User: The target is a DUF2971 domain-containing protein from Legionellaceae: MLIEPHKHILKKPHGNKDIYKIIPGSYFLDMIKQKYLYFRRVDTYSDDLNDSALPNKDRILSQQSKFQYAPNISMSDYYDKCRSKSYACCFTTQISNYIWRHYCDNDPNAICIVFKSGQLIKYLNSTLSNSRLIINERVHHDFFWINYGLVKYIDYDDQYLLELLPNPTEYLYIKNRKYSKEKEFRISLSCLQYGHYVLPNGEELQFPESIKLEFDFTKKVVKRLEIRSNHNNNFIREIKQALGNNINIKIL

The starting minibinder is: SIFEFIDRFLSLISDFAEQKDKDEQIKIVKEMQKLVRNAKLSNPDENKRKMKELFDKLEELVSNGDNDEIIKVLADIYILFIFSFESFRRRS

Folding the sequences together gives this model.
């Protein structure tokens, strides 16, 4: 199965575009050793940042109309249920001193992971048949619609029709224009609201605040790592022990 | 797969929302109907009848459209489509 954004809904970067993810060094070491990407449930984001997959929250939540031929839920209930079952992994296409300061100013082992967007997506497409999500137990990703794309930055008053359409996946990629300097790229995992999901053992699938997608950083998917000059003495050694000696590391 | 049908349907909704020519909007509605007819829906006779009713209402609203009514009917069609997929119900 090929992961592709909708041509009319989601935009993808050019394949040679660099995308960046800044994280604490300890989180990075755990990710490369345990071989996963971290995804956060989108309803855990701050509403005042307008990235909770509910653009113009007041307008959308005012839609209390019931669906005519579906379960007795409102449009706003449906959107809220969808975002509580949707996850994102976030990147930027434009690294800056602002982003370094906001995420990791006090962490000498803070690290920037650099990917080429096309290589990252090509790797994900080549591994989807074997990848599992770690949600209490390992489950196949078939429960989730997988998408990726650039975040659109809009004036919510100019997008009335799109905000009111039942497209909760697109909402994962819409932020207020005031945040446009973030230049985000996202990979998303979304469930549509529909009943209960039951695991093979009979238990209901839970949707915790975060999940992990199996991901092997030793494959040629990482373009380079960028680390701070004040990193701890053993940090590069720990990275090379997990990823091999050929990994491209740039000291800033 | 089910997500391929949903993906195509959401693309048609986007095309409909961007189209300013009412005759072209009707063509897009007909494409939506074709996609729904080709889907393997649960209770196909009942759900296809409900879909025809909603699509007929949408076509009427294109001609004399109140945007809020159009959006509501599109939402009704989308949700009926999602909930009518038999294999979608217990995806595990």
């Amino acid at each position: 199965m090929l992961i592709e954004p909708h041509k009319h809904i989601l935009k993808k970067p050019h394949g040679n575009k660099d995308i960046y993810k800044i994280i604490p060094g300890s989180y990075f070491l755990d990710m490369i050793k345990q071989k996963y990407l971290y995804f956060r449930r989108v309803d855990t984001y701050s509403d005042d940042l307008n990235d909770s997959a509910l653009p113009n929250k007041d307008r959308i939540l005012s839609q209390q109309s019931k669906f005519q031929y579906a379960p007795n839920i409102s449009m706003s209930d449906y959107y809220d249920k969808c975002r509580s079952k949707s996850y994102a992994c976030c990147f930027t296409t434009q690294i800056s001193n602002y982003i370094w300061r906001h995420y990791c100013d006090n962490d000498p082992n803070a690290i920037c992971i650099v990917f080429k967007s096309g290589q990252l997506i090509k790797y994900l497409n080549s591994t989807l048949s074997n990848s599992r999500l770690i949600i209490n137990e390992r489950v196949h990703h078939d429960f989730f619609w997988i998408n990726y794309g650039l975040v659109k930055y809009i004036d919510y008053d100019d997008q009335y029709l799109l905000e009111l359409l039942p497209n909760p996946t697109e909402y994962l990629y819409i932020k207020n224009r005031k945040y446009s300097k973030e230049k985000e790229f996202r990979i998303s995992l979304s469930c549509l609201q529909y009943g209960h999901y039951v695991l093979p053992n009979g238990e209901e699938l839970q949707f915790p605040e975060s999940i992990k997608l199996e991901f092997d950083f030793t494959k040629k998917v990482v373009k380079r790592l960028e680390i701070r000059s004040n990193h701890n003495n053993n940090f590069i050694r720990e990275i090379k022990q997990a990823l091999g000696n050929n990994i491209n590391i740039k000291i800033l | 797969s089910i997500f391929e049908f949903i993906d195509r349907f959401l693309s048609l909704i986007s095309d409909f929302a961007e189209q300013k020519d009412k005759d072209e909007q009707i063509k897009i509605v007909k494409e939506m109907q074709k996609l729904v007819r080709n889907a393997k829906l649960s209770n196909p006779d009942e759900n296809k009848r409900k879909m025809k009713e909603l699509f007929d209402k949408l076509e009427e609203l294109v001609s004399n459209g109140d945007n809020d009514e159009i959006i509501k009917v599109l939402a009704d069609i989308y949700i009926l489509f999602i909930f009518s997929f038999e294999s979608f119900r217990r995806r595990s």

Where do they meet?

Model: Mostly along target loops. The binder's first helix lies against target His6, Trp145 and Leu165, its third reaches target Tyr69, and its fourth runs past target Phe67, Met75 and Pro166. All structures and changes in binding here are predictions, not measurements.

User: What does the binder swap Lys50Tyr do?

Model: Predicted binding is much weaker. Lys50, in the third helix, lies against target Tyr69. A rigid ring may fit there less easily than a flexible chain, but the mutant cannot be placed reliably enough to tell.

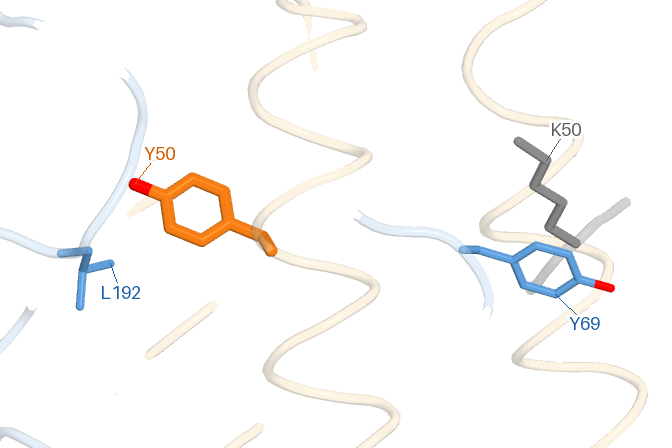
Lys50Tyr overlaid on the parent's pose near target Tyr69 and Leu192, with the old side chain gray, the new one orange and target residues blue. Each close-up shows one of several predicted models, with close polar atoms joined by dashes; the discussion ignores those that don't recur across predictions.

User: And Phe3Leu, in the first helix?

Model: It is predicted to be neutral, so the parent stays. Phe3 rests on target Phe144 and Trp145, whereas leucine only grazes target Met1. Those aromatic contacts seem dispensable, though a new hydrogen bond from binder Ser14 to target Glu170 may compensate.

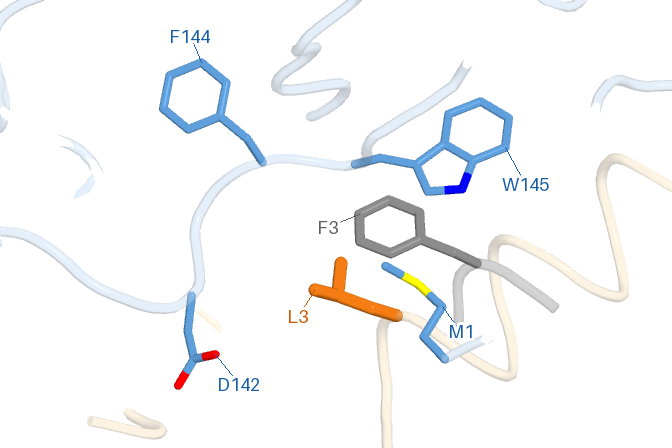
Phe3Leu with target Met1, Asp142, Phe144 and Trp145.

User: What about Leu54Val/Leu74Phe?

Model: This mutant comes out far behind in the prediction. In the parent, Leu54 meets target Tyr69 and Leu74 meets target Leu165. One side chain shortens and the other grows, but with no trustworthy pose, neither can be singled out.

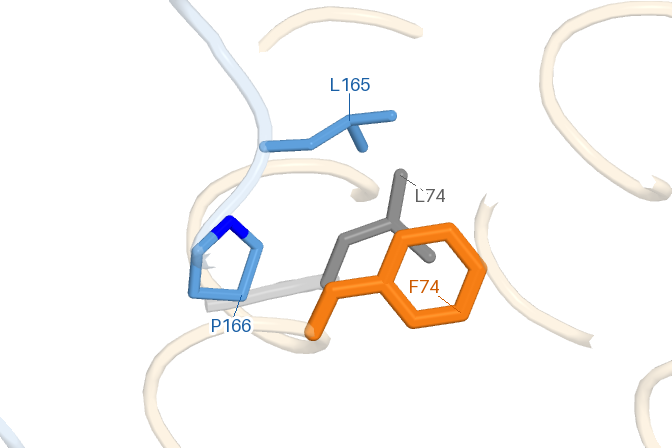
Leu74Phe beside target Leu165 and Pro166.

User: How does Ser11Asn/Ala75Val fare?

Model: It is expected to be a stronger binder and becomes the parent. Asn11 gives up serine's hydrogen bond to target His6. In the fourth helix, Val75 keeps alanine's contacts with target Phe67 and Met75 and trades target Pro166 for target Tyr78. Valine plausibly fills this hydrophobic patch better, but the swaps come together and the pose shifts, so credit is uncertain.

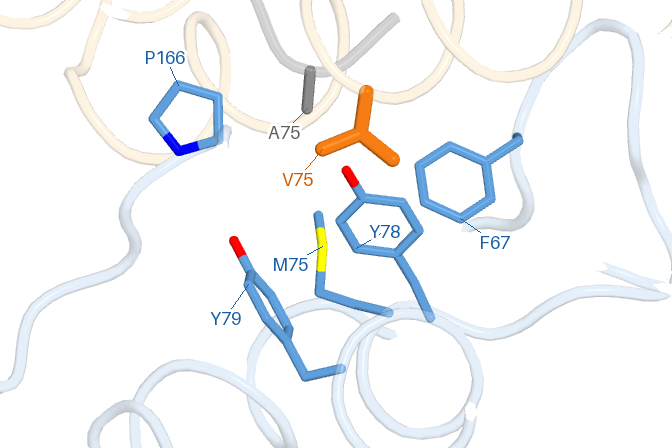
Ala75Val among target Phe67, Met75, Tyr78, Tyr79 and Pro166.

User: What happens with Ser14Ala/Arg89Tyr?

Model: It is inferior by the score and is dropped. Ala14 exchanges serine's faint contacts around target Asn167 for target His6 and Ile9. In the binder's tail, Tyr89 settles against target Tyr197, which arginine only brushes, and forms a backbone hydrogen bond with target Val198. Losses elsewhere, including binder Ala17 against target Pro166, may outweigh these gains.

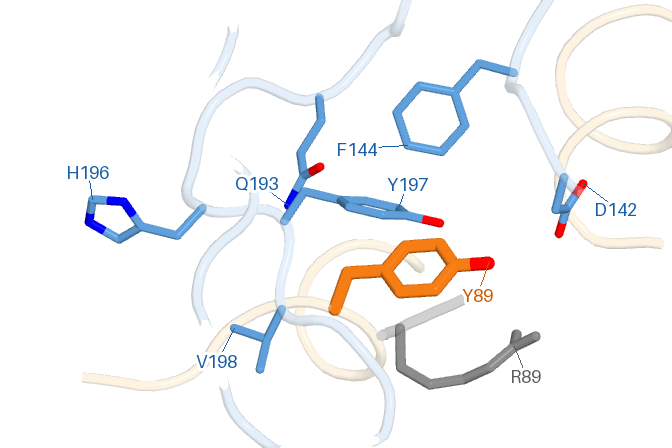
Arg89Tyr with nearby target residues, including His196, Tyr197 and Val198.

User: And Val75Asn/Tyr78Phe?

Model: Predicted binding is weaker. Asn75 puts a polar amide against hydrophobic target Phe67 and Met75, probably a poor match. Binder residue 78, now without its hydroxyl, leaves target Tyr78 and Leu192 for target Pro166 and Pro168. The pose shifts, and binder Asp68 loses its salt bridge to target Arg59. Either swap could be responsible.

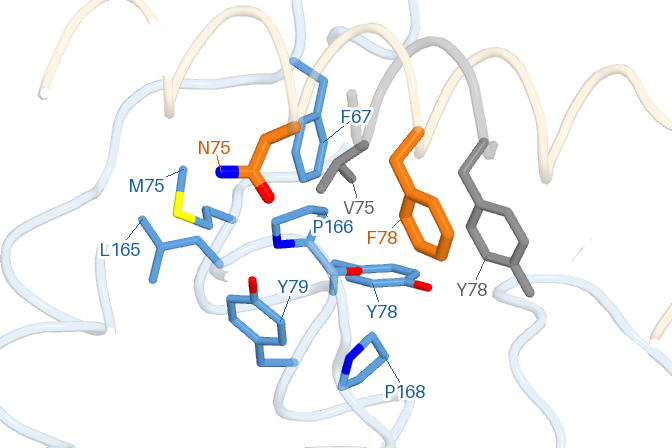
Val75Asn/Tyr78Phe with target residues including Phe67, Met75, Tyr78 and Pro166.

User: Does Lys72Ile change anything?

Model: The prediction is about level, and Lys72 stays. Lysine hydrogen-bonds to target Ser65 and leans on target Phe67 and Met75; isoleucine touches target Lys66 and Phe67. Nonpolar contact apparently serves here without the charge.

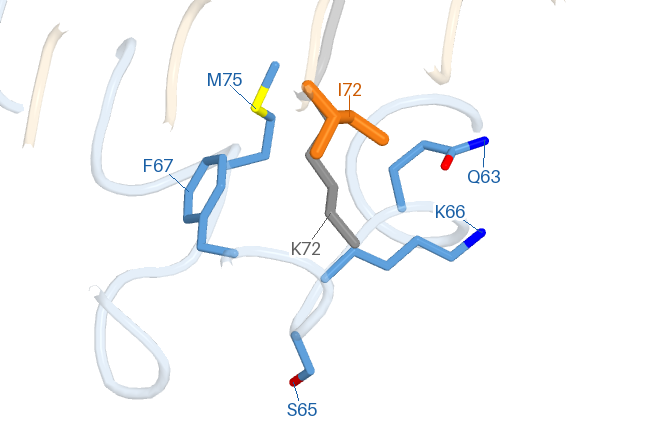
Lys72Ile near target Ser65, Lys66, Phe67 and Met75.

User: What about Leu80Tyr/Arg89Ala?

Model: The pair is predicted to be strongly deleterious. Tyr80 touches target Tyr69 as leucine does, while Ala89 loses arginine's slight contact with target Tyr197. Binder Leu74 and Ile79 also part from target Pro166 and Ile73, respectively. The larger ring may disturb the fourth helix's seating, though its effect is not isolated.

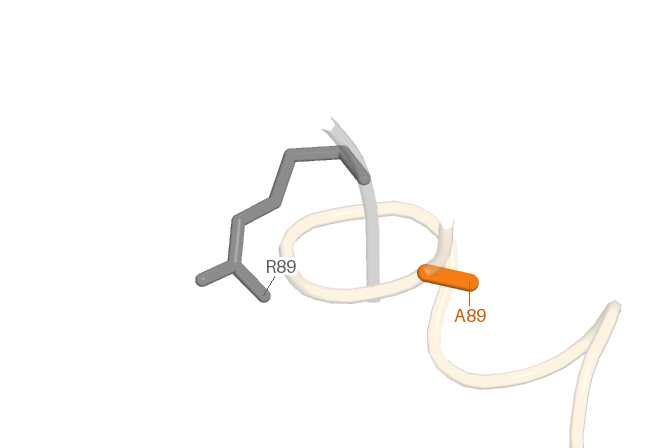
Arg89Ala with the parent overlaid on the mutant's pose, and no target residue near enough to draw.

User: How about Ser14Asp?

Model: This mutant comes out ahead in the prediction and is the new parent. Serine only skims the target, whereas aspartate hydrogen-bonds to target Asn167 and reaches target Lys7. A carboxylate likely suits this spot because it can accept a hydrogen bond while sitting near a positive charge.

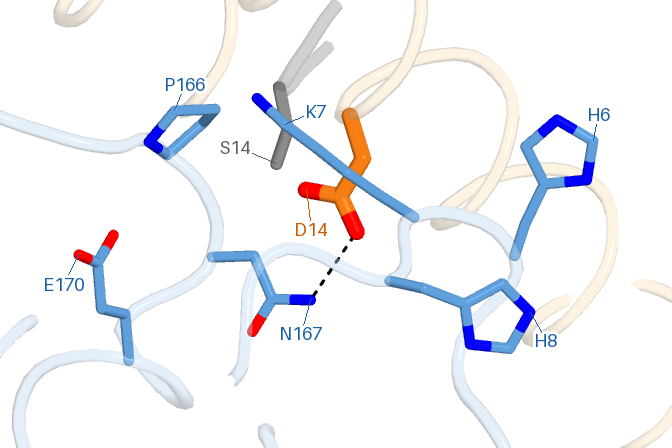
Ser14Asp with target residues including Lys7, Asn167 and Glu170.

User: And Leu54Ile?

Model: It is expected to be a far weaker binder. Leu54 now lies against target Gln68 and Tyr69, and the mutant's placement is too uncertain to read contacts from. Isoleucine, like the earlier valine, branches next to the backbone, which may suit this helical position poorly despite matching leucine's size.

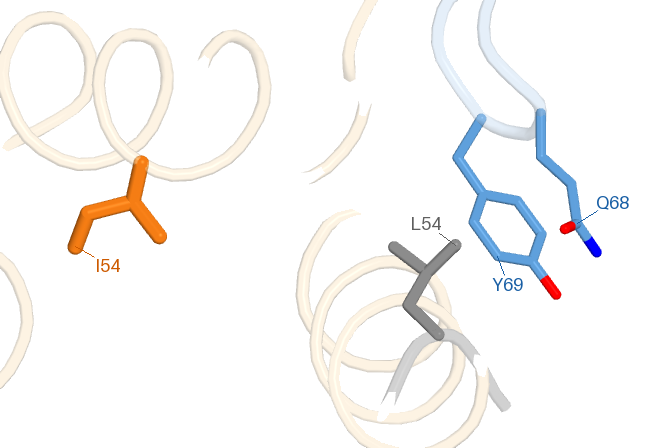
Leu54Ile overlaid on the parent's pose beside target Gln68 and Tyr69.

User: What does Asp76Glu do?

Model: It is superior by the score and is carried forward. Asp76 touches target Phe67 and hydrogen-bonds to the backbone of target Gln68. Glutamate keeps both, rests against Gln68 and also bonds to the backbone of target Tyr69. The extra methylene probably lets the same charge reach further along this loop.

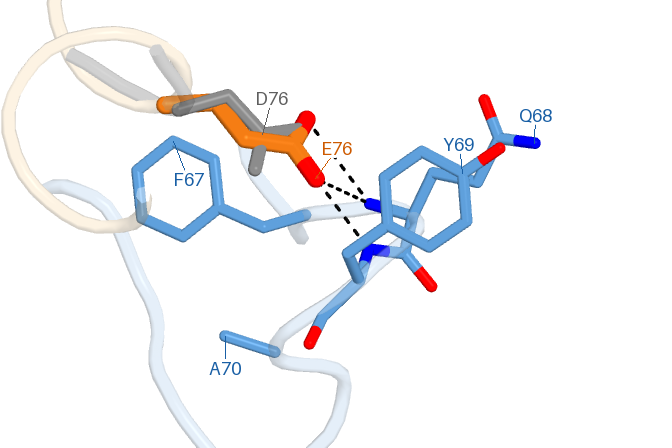
Asp76Glu beside target Phe67, Gln68, Tyr69 and Ala70.

User: What about Ala17Phe, in the first helix?

Model: Predicted binding is far weaker. Ala17 sits against target Pro166, but phenylalanine finds no lasting contact. Binder Asp14 loses its close fit with target Asn167, and binder Asp15 its salt bridge to target Lys7. The ring seems too bulky for the helix to stay seated as before.

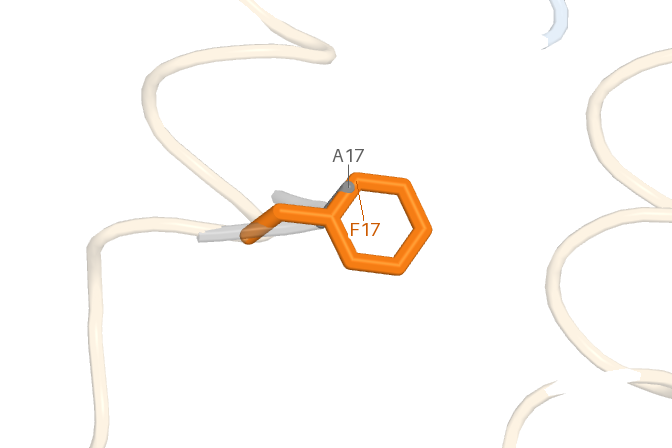
Ala17Phe with the parent overlaid on the mutant's pose, and no target residue near enough to draw.

User: And Phe3Arg/Arg89Gly?

Model: It comes out behind in the prediction. Phe3 now rests on target Asp142, Phe143 and Tyr197; arginine instead meets target Met1, Trp145 and the Phe144 backbone. Residue 89 has little contact either way, but binder Ser87 loses its hold on target Tyr197 and Val198. Glycine's flexibility or the lost ring could each loosen the tail.

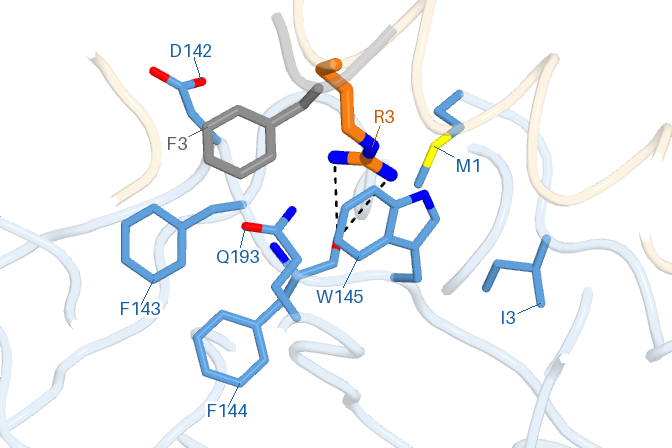
Phe3Arg with target residues including Met1, Asp142, Phe143, Phe144 and Trp145.

User: How does Ile71Val fare?

Model: It is predicted to be neutral and is not kept. Both side chains touch target Leu164, Leu165 and Pro166, so the extra carbon appears unnecessary. Binder Arg91 loses a salt bridge to target Glu204 without evident cost.

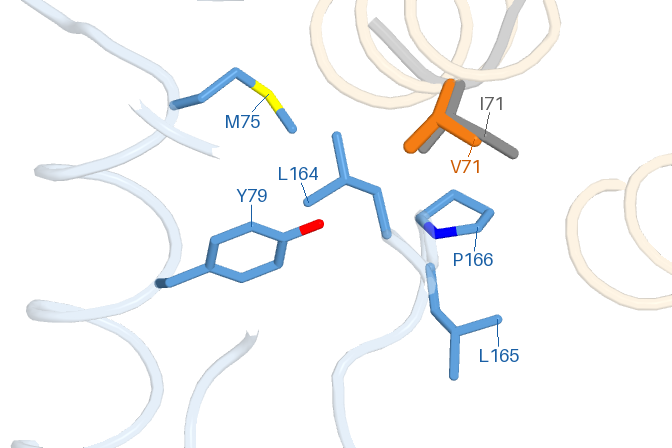
Ile71Val with target residues including Leu164, Leu165 and Pro166.

User: Which design is best overall?

Model: The one carrying Ser11Asn/Ser14Asp/Ala75Val/Asp76Glu, whose predicted binding is much stronger than the starting design's, with a confidently modelled interface: SIFEFIDRFLNLIDDFAEQKDKDEQIKIVKEMQKLVRNAKLSNPDENKRKMKELFDKLEELVSNGDNDEIIKVLVEIYILFIFSFESFRRRS

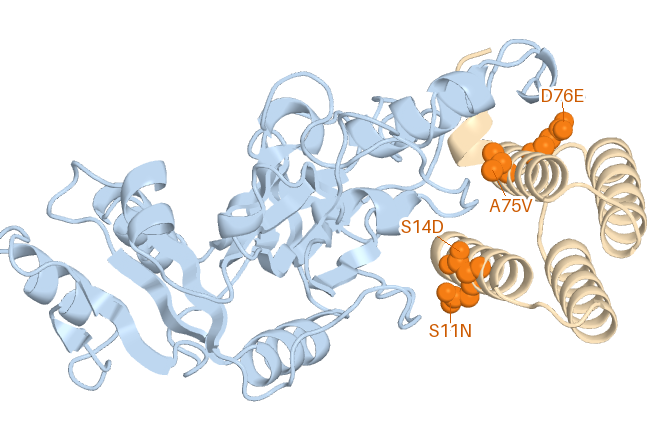
The whole final complex, with the target pale blue, the binder pale orange and side chains that differ from the start as orange spheres.

User: So what does this target want from a binder?

Model: The predictions favor a hydrophobic fourth helix, with Val75 and Ile79 against target Phe67 and Tyr78, and isoleucine or valine at 71 against target Leu164 to Pro166. The clearest gains are acidic side chains that reach hydrogen-bond partners: Asp14 for target Asn167, and Glu76 for the backbone of target Gln68 and Tyr69. They also favor keeping Lys50 and Leu54 at target Tyr69, and a small residue at 17. Position 72 tolerates isoleucine, and position 3, at least in the starting design, leucine.

They disfavor tyrosine at 50, isoleucine at 54 and phenylalanine at 17. Asparagine at 75, aromatic rings at 74 or 80 and replacements for Arg89 are also suspect, though each appears only in paired swaps.